# Design review: a minibinder for a Coprococcus acetyltransferase

The starting design is a 76-residue minibinder that meets its target, the [ribosomal protein bS18]-alanine N-acetyltransferase of Coprococcus, with three helices and a loop. All structures and effects on binding described here are computed predictions, not laboratory measurements.

Target: MNDIEKIKNIAALECEAFSNPWTLEMIQSSMASDFDHVEVMEKDGIFQGYIIYSVVCDSADLLRVAAKSEYRRQGIGTSLMEMMIKDCEKSGVQNIFLEVRQSNAPAIGMYGRFGFQEISRRKRYYTSPVEDGIVMQKEMSI

Starting design: MKEIDFDSKNPEVEETMSEIAEAFFKLIEKRNLKVSEEDFIAIRLFKGRLYKDMSEEDKEELKELYYKYKDELLKQ

Structure prediction before any mutation:
Amino acid sequence: MNDIEKIKNIAALECEAFSNPWTLEMIQSSMASDFDHVEVMEKDGIFQGYIIYSVVCDSADLLRVAAKSEYRRQGIGTSLMEMMIKDCEKSGVQNIFLEVRQSNAPAIGMYGRFGFQEISRRKRYYTSPVEDGIVMQKEMSI
Amino acid sequence: MKEIDFDSKNPEVEETMSEIAEAFFKLIEKRNLKVSEEDFIAIRLFKGRLYKDMSEEDKEELKELYYKYKDELLKQ
Repeated sequence: MNDIEKIKNIAALECEAFSNPWTLEMIQSSMASDFDHVEVMEKDGIFQGYIIYSVVCDSADLLRVAAKSEYRRQGIGTSLMEMMIKDCEKSGVQNIFLEVRQSNAPAIGMYGRFGFQEISRRKRYYTSPVEDGIVMQKEMSI
Repeated sequence: MKEIDFDSKNPEVEETMSEIAEAFFKLIEKRNLKVSEEDFIAIRLFKGRLYKDMSEEDKEELKELYYKYKDELLKQ
């Protein structure tokens, strides 16, 4: 999948999956960043989901992850997380951070299965609707 | 990078948020700028956010962080 196709597919899924979607410009910025990794999952030429994360020094930050609704429960989210974690292991990353809506129990559960733990809460971190964000951290013990 | 007008209502404020995060990361990784662990965590929390969607508390934290390192940021 070329970069133009990546951007279009990610932008469409952002609008489908999030109330505050990233703009085309934000996606393009990540594609151009020396620090960001923009990876897609496709099967038989069909876009299924994406993950965007940053790596700076020995830390990583999961910025965005989503799977198309018709492919949920097929482990696409798990596969994307595994891809990021393997890359972080190769890169010598010591910690991965993320933020998640406190109401997003399915995502929190998935992150917990990967060893992420809540380390703090930020009041009114999210909008549309307003709610707190949970900051989670995975220590890379290997 | 350009000096930031946080009181501007135009779309450039949103683009500026992305530029701030990138400029910080370049200073930290490429120029070995030393930041506290607290500041590093704060910088990462603001990446990928739209300024208009931030709480007033988060906006103030971002501004404080920007002005703390403004001289280094503007050299880029």

The binder's first helix lies across target Ser33, Phe35, Val56 and Cys57, and its second crosses the strands bearing Asp61 and Glu99. The following loop reaches target Trp22, Met26 and Tyr125, while the third helix pairs with Arg122. Three-letter names denote target residues unless marked as the binder's. Each step starts from the parent, the best design so far.

## The first helix and the loop

Step 1 changes lysine 26, which rests against Phe35, to glutamate, and aspartate 53, hydrogen-bonded to Asn20, to threonine. Predicted binding is essentially unchanged, and the parent stays. The glutamate keeps the ring contact despite nearby Asp34, while the threonine loses the hydrogen bond, suggesting that bond contributes little.

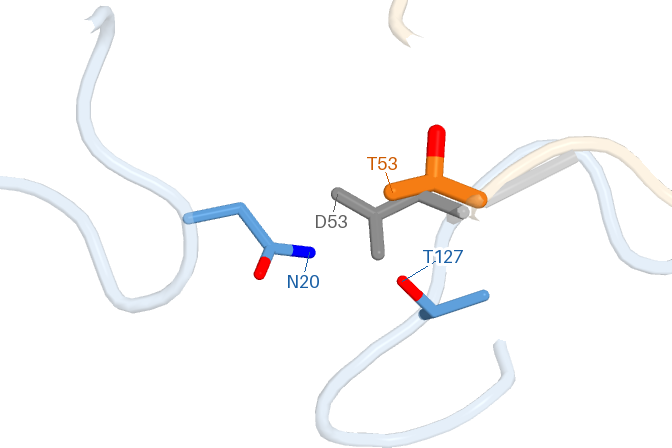
Aspartate 53 (gray) to threonine (orange), with target Asn20 and Thr127 (blue). The close-ups each come from a single predicted structure, whose polar contacts are dashed; the text goes by what most predictions agree on, which may be fewer bonds.

Step 2 takes phenylalanine 25, lying against Phe35 and Val56, to tyrosine, and leucine 50, against Met26, to glutamine. Predicted affinity is higher, and this becomes the parent. Both keep their contacts, and the glutamine adds a hydrogen bond to the Pro21 backbone. Adding polar groups without sacrificing packing may explain the gain, though neither replacement is tested alone.

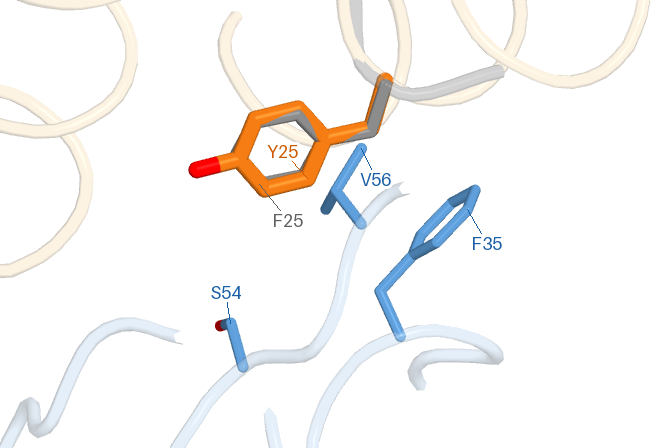
Phenylalanine 25 to tyrosine, with target Phe35, Ser54 and Val56.

Step 3 changes glutamate 29 (contacting Phe35 and the Cys57 backbone) to isoleucine, arginine 44 (Asp61, Phe97) to serine, arginine 49 (Tyr125) to phenylalanine, and glutamate 57 (grazing Arg124) to aspartate. Predicted binding is greatly reduced. The binder cannot be placed reliably, so contacts offer no explanation.

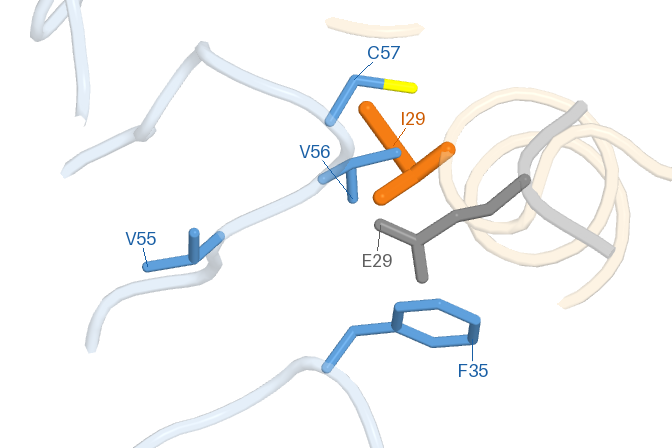
Glutamate 29 to isoleucine, overlaid on the parent's pose, with target Phe35 and Cys57.

Step 4 turns tyrosine 25 (on Phe35 and Val56) to leucine, phenylalanine 40 (Val56) to tyrosine, arginine 49 (Tyr125) to lysine, and glutamine 50 (Pro21, Met26) to serine. The modelled interaction gets much weaker. Leucine and lysine retain their partners, but positions 40 and 50 only graze the target, and the Pro21 hydrogen bond disappears. Looser packing is a plausible cause.

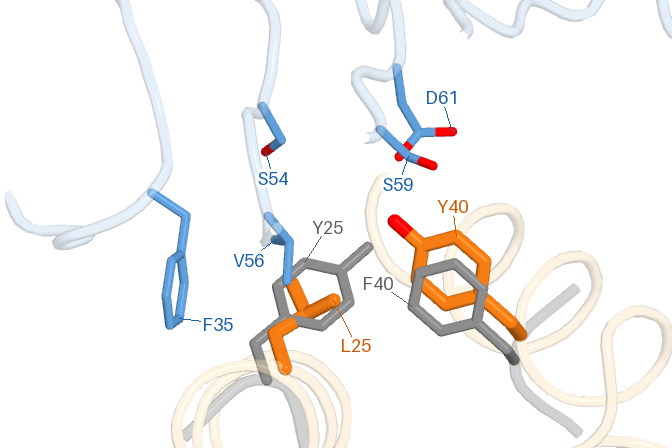
Tyrosine 25 to leucine and phenylalanine 40 to tyrosine, with target Phe35, Val56 and Ser59.

Step 5 changes tyrosine 25 to alanine, glutamate 29 to aspartate and phenylalanine 40 to aspartate, across the patch formed by Phe35, Val56 and Cys57, plus arginine 49 (on Tyr125) to methionine. The set is predicted to be strongly deleterious. No dependable complex emerges, perhaps because the hydrophobic patch loses its aromatic cover.

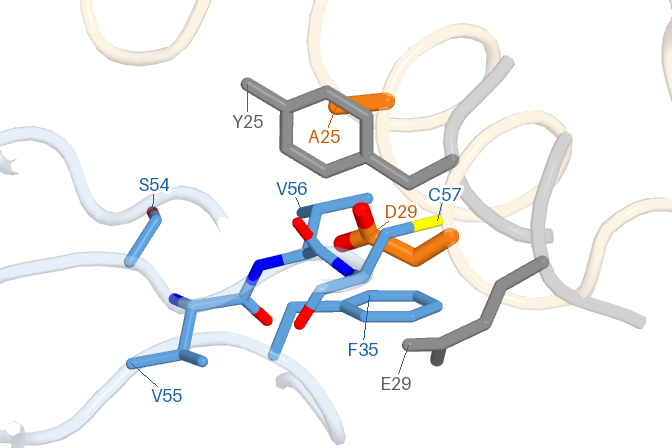
Glutamate 29 to aspartate and tyrosine 25 to alanine, overlaid on the parent's pose, with target Phe35, Val56 and Cys57.

Step 6 takes glutamate 22 (touching Ser33 and Phe35) to asparagine, tyrosine 25 (Phe35, Val56) to glutamine, glutamate 29 (Phe35, Cys57) to valine, and aspartate 58 (salt-bridged to Arg122) to tryptophan. Predicted affinity is far lower. New hydrogen bonds reach Ser29, Ser54 and Lys123, but Arg122 loses its bridges to binder positions 58 and 61. That loss and the missing ring at 25 may outweigh the gains.

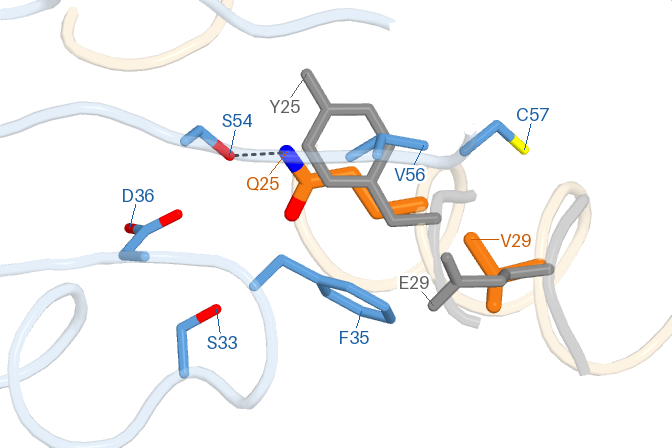
Tyrosine 25 to glutamine and glutamate 29 to valine, with target Phe35, Ser54, Val56 and Cys57.

Step 7 changes glutamate 14 (grazing Thr23) to aspartate, tyrosine 25 (on Phe35 and Val56) to alanine, phenylalanine 40 (Val56) to tyrosine, and aspartate 58 (Arg122) to arginine. Predicted binding is sharply reduced. Alanine cannot reach Val56, the new tyrosine only skims it, and the arginine lies against Tyr125 with no salt bridge. Packing and charge pairing probably both suffer.

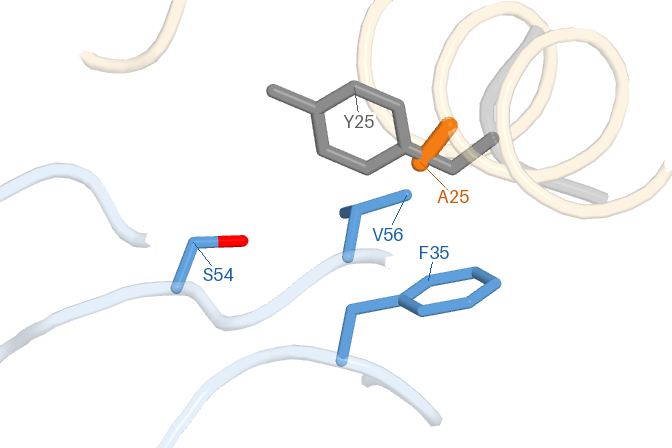
Tyrosine 25 to alanine, with target Phe35, Ser54 and Val56.

Step 8 turns glutamate 22 (on Ser33 and Phe35) to asparagine and isoleucine 28 (grazing Cys57) to tyrosine. The pair is predicted to be roughly neutral and is not kept. Asparagine preserves the Ser33 hydrogen bond. The tyrosine settles against Cys57, possibly offsetting the contacts that binder Glu29 loses.

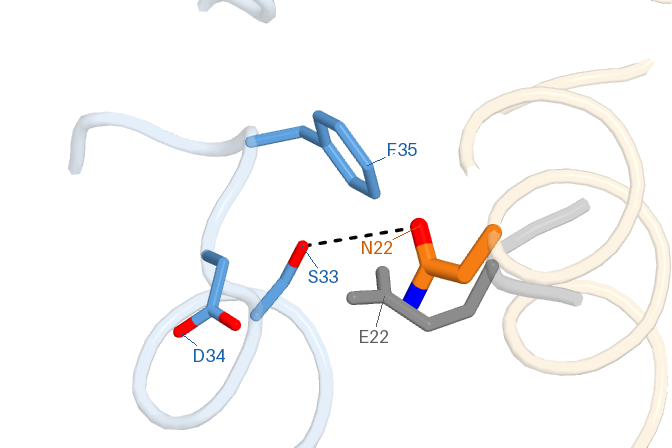
Glutamate 22 to asparagine, with target Ser33, Asp34 and Phe35.

## The loop and its flanking helices

Step 9 changes lysine 9 to asparagine and isoleucine 41 to aspartate, both at positions without lasting contacts, plus aspartate 53 (on Asn20 and Thr127) to asparagine and serine 55 (grazing Arg124) to asparagine. Predicted binding is improved, and all four replacements enter the parent. Binder Asn53 keeps only Asn20, while binder Asn55 hydrogen-bonds to the backbone of Lys123 and Arg124. The amide's longer reach at 55 may help, but its contribution is not isolated.

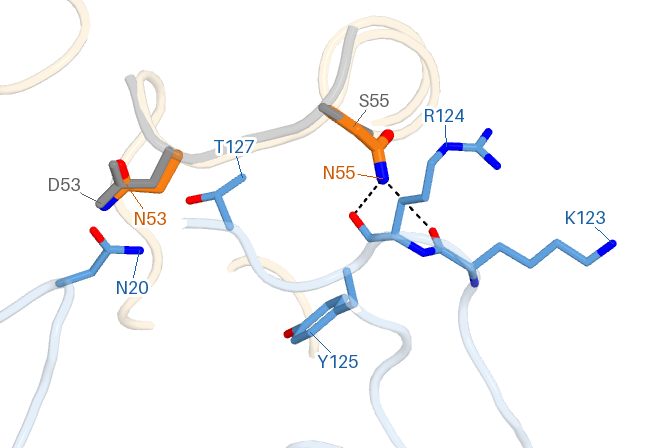
Aspartate 53 and serine 55 to asparagine, with target Asn20, Lys123 and Arg124.

Step 10 takes glutamate 29 (on Phe35 and Cys57) to aspartate and glycine 48, whose backbone bonds to Trp22, to glutamate. The modelled interaction becomes far weaker, with no trustworthy placement. The shorter acid may fall short of Cys57, or the loop may need glycine's small size and flexibility.

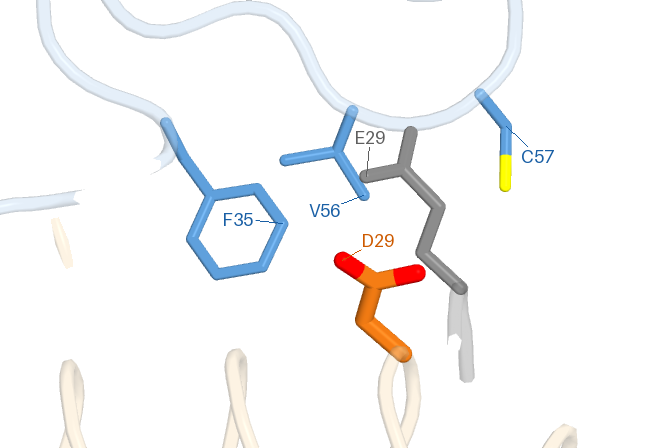
Glutamate 29 to aspartate, overlaid on the parent's pose, with target Phe35, Val56 and Cys57.

Step 11 changes glutamate 22 (touching Ser33 through Phe35) to leucine, tyrosine 25 (Phe35, Val56) to methionine, arginine 49 (Tyr125) to methionine, and asparagine 55 (Lys123, Arg124) to glutamate. Predicted affinity is much lower. The complex is too uncertain to interpret, although the replacements remove several hydrogen-bonding groups.

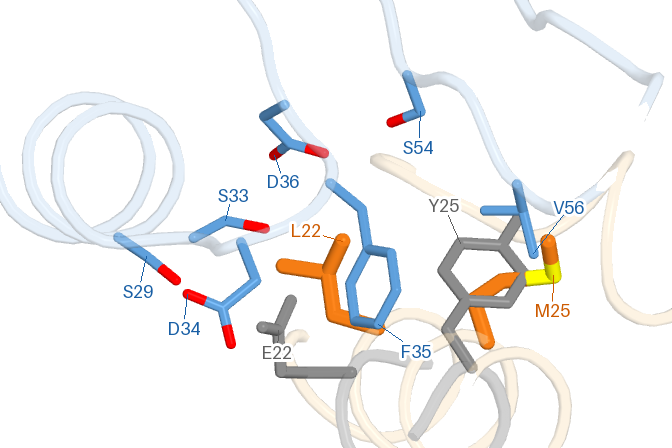
Glutamate 22 to leucine and tyrosine 25 to methionine, overlaid on the parent's pose, with target Ser33, Phe35 and Val56.

Step 12 turns glutamate 22 (on Ser33 through Phe35) to histidine, arginine 44 (Asp61, Phe97, and now a salt bridge to Glu99) to histidine, leucine 45 (Glu99, Arg122, Tyr125) to arginine, and arginine 49 (Tyr125) to phenylalanine. The combination is predicted to be highly deleterious. No reliable arrangement is found; moving positive charge from beside Glu99 toward Arg122 may be unfavorable.

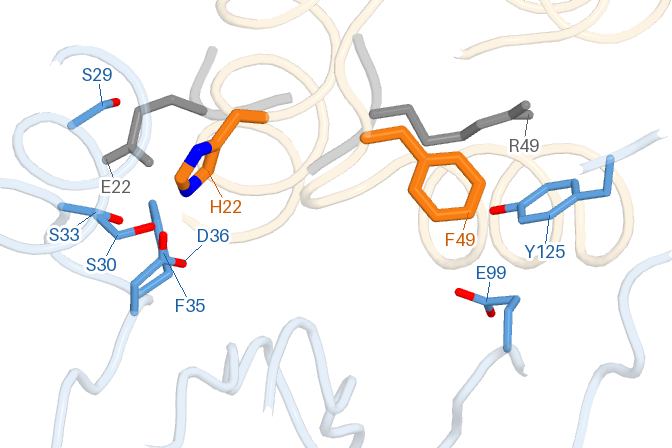
Glutamate 22 to histidine and arginine 49 to phenylalanine, overlaid on the parent's pose, with target Ser33, Phe35 and Tyr125.

Step 13 changes arginine 44 (bridged to Glu99) to glycine, lysine 47 (bridged to Asp36) to glycine, glutamate 57 (no lasting contact) to lysine, and glutamate 61 (bridged to Arg122) to isoleucine. Predicted binding is severely reduced. The binder's position is unresolved, plausibly because charge pairs vanish and glycine loosens the second helix.

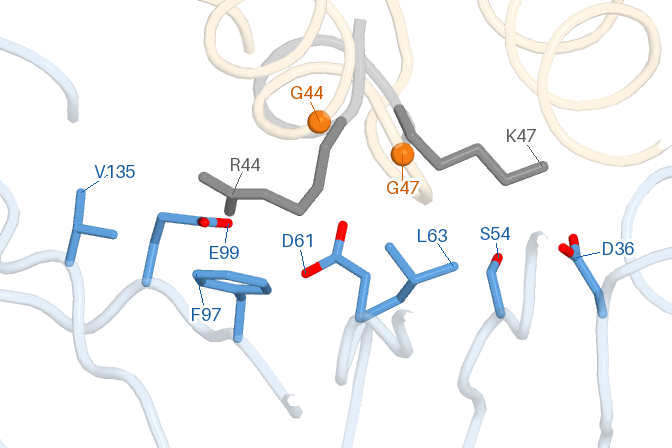
Arginine 44 and lysine 47 to glycine, overlaid on the parent's pose, with target Asp36, Asp61 and Glu99.

## The Phe35 patch and its surroundings

Step 14 takes glutamate 22 (on Ser33 through Phe35) to aspartate, lysine 30 (bridged to Asp34) to isoleucine, leucine 45 (Glu99, Arg122, Tyr125) to valine, and asparagine 55 (Lys123, Arg124) to glutamate. The modelled interaction gets much weaker. A salt bridge forms with Arg124 as the one with Asp34 goes, and positions 45 and 55 lose their backbone-mediated hydrogen bonds. A poorer fit along Lys123 to Tyr125 may be responsible.

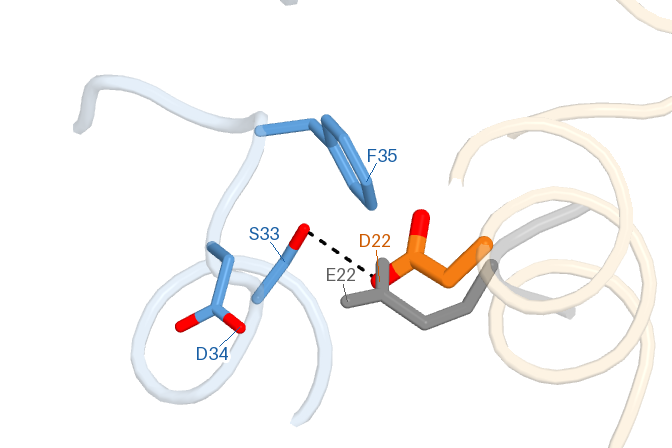
Glutamate 22 to aspartate, with target Ser33, Asp34 and Phe35.

Step 15 changes tyrosine 25 (touching Phe35 and Val56) to tryptophan, glutamate 29 (Phe35, Cys57) to leucine, arginine 44 (Asp61, Phe97, Glu99) to tyrosine, and aspartate 58 (Arg122) to glutamine. Predicted affinity is far lower. Without a credible complex, crowding and lost salt bridges remain guesses.

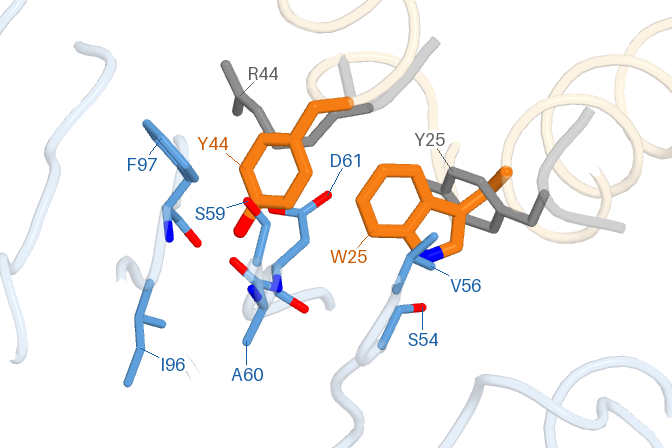
Arginine 44 to tyrosine and tyrosine 25 to tryptophan, overlaid on the parent's pose, with target Val56, Asp61 and Phe97.

Step 16 turns tyrosine 25 (on Phe35 and Val56) to isoleucine, glutamate 29 (Phe35, Cys57) to leucine, leucine 45 (Glu99, Arg122, Tyr125) to phenylalanine, and glutamate 61 (Arg122) to aspartate. Together they are predicted to be strongly deleterious. The binder shifts, positions 25 and 29 keep only Phe35, and the shorter acid misses Arg122. Hydrophobicity alone apparently cannot substitute for shape and reach.

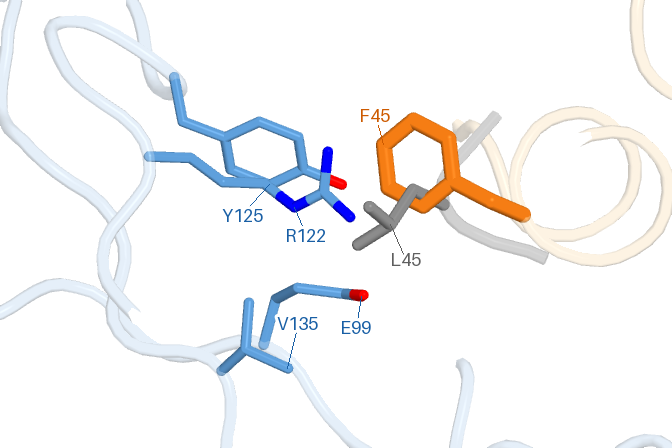
Leucine 45 to phenylalanine, with target Glu99, Arg122 and Tyr125.

Step 17 changes glutamate 22 (contacting Ser33 through Phe35) to aspartate, glutamate 29 (Phe35, Cys57) to valine, lysine 30 (Asp34) to threonine, and glutamine 50 (Pro21, Met26) to arginine. Predicted binding is greatly reduced. The valine merely brushes Val56 and Cys57, and the others hold no lasting contact. Losing hydrogen bonds in both helix and loop probably contributes.

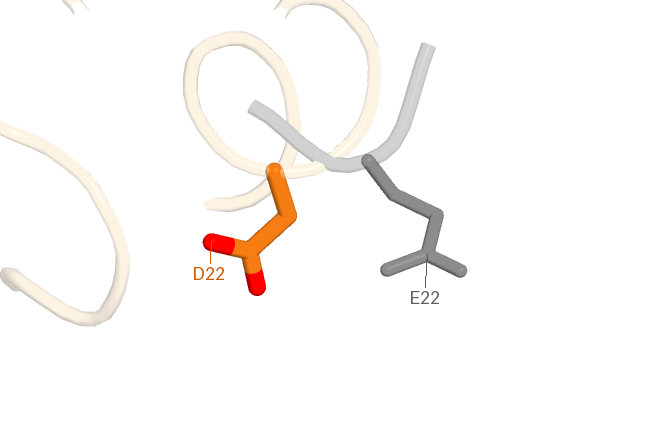
Glutamate 22 to aspartate, with the parent overlaid on the new pose and no target residue near enough to draw.

Step 18 takes serine 18 (grazing Met26 and Ser29) to isoleucine and lysine 30 (bridged to Asp34) to glutamate. Predicted binding is about unchanged, so the parent stands. The isoleucine lies against target Glu25 and Met26, while the glutamate faces Asp34's like charge. Either that salt bridge matters little or the new packing compensates.

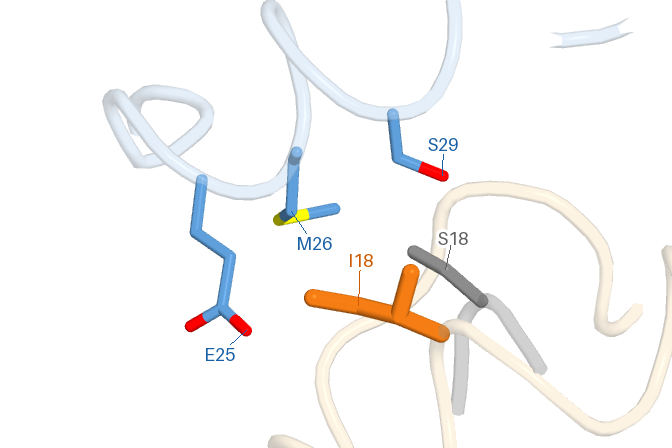
Serine 18 to isoleucine, with target Glu25, Met26 and Ser29.

## The whole interface

The best design comes from step 9, with predicted binding much improved over the start. This binder carries Tyr25 and Gln50 from step 2, plus Asn9, Asp41, Asn53 and Asn55.

Best design: MKEIDFDSNNPEVEETMSEIAEAFYKLIEKRNLKVSEEDFDAIRLFKGRQYKNMNEEDKEELKELYYKYKDELLKQ

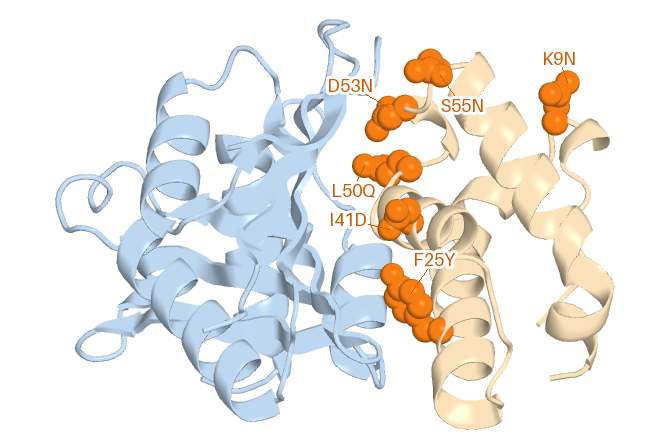
The final complex, with the target pale blue, the binder pale orange and side chains changed from the start as orange spheres.

Because every step combines replacements, preferences at single positions are inferences. The predictions favor aromatic cover for target Phe35 and Val56, supplied by binder Tyr25 and Phe40, with binder Glu29 alongside. They favor complementary charges: binder Arg44 and Lys47 facing target Glu99 and Asp36, and binder Asp58 and Glu61 facing target Arg122. In and beside the loop, they favor binder Leu45 and Gly48 for fit, and binder Arg49, Gln50 and Asn55 for hydrogen bonds to the target's backbone.

Binder positions 18, 26, 28, 30 and 53 appear more tolerant, and 22 accepts an amide that keeps its bond to target Ser33. The predictions argue against combinations that strip the ring from 25, put shorter or aliphatic side chains at 29, resize 45, add a side chain at 48, or break the charge pairs with target Glu99 and Arg122.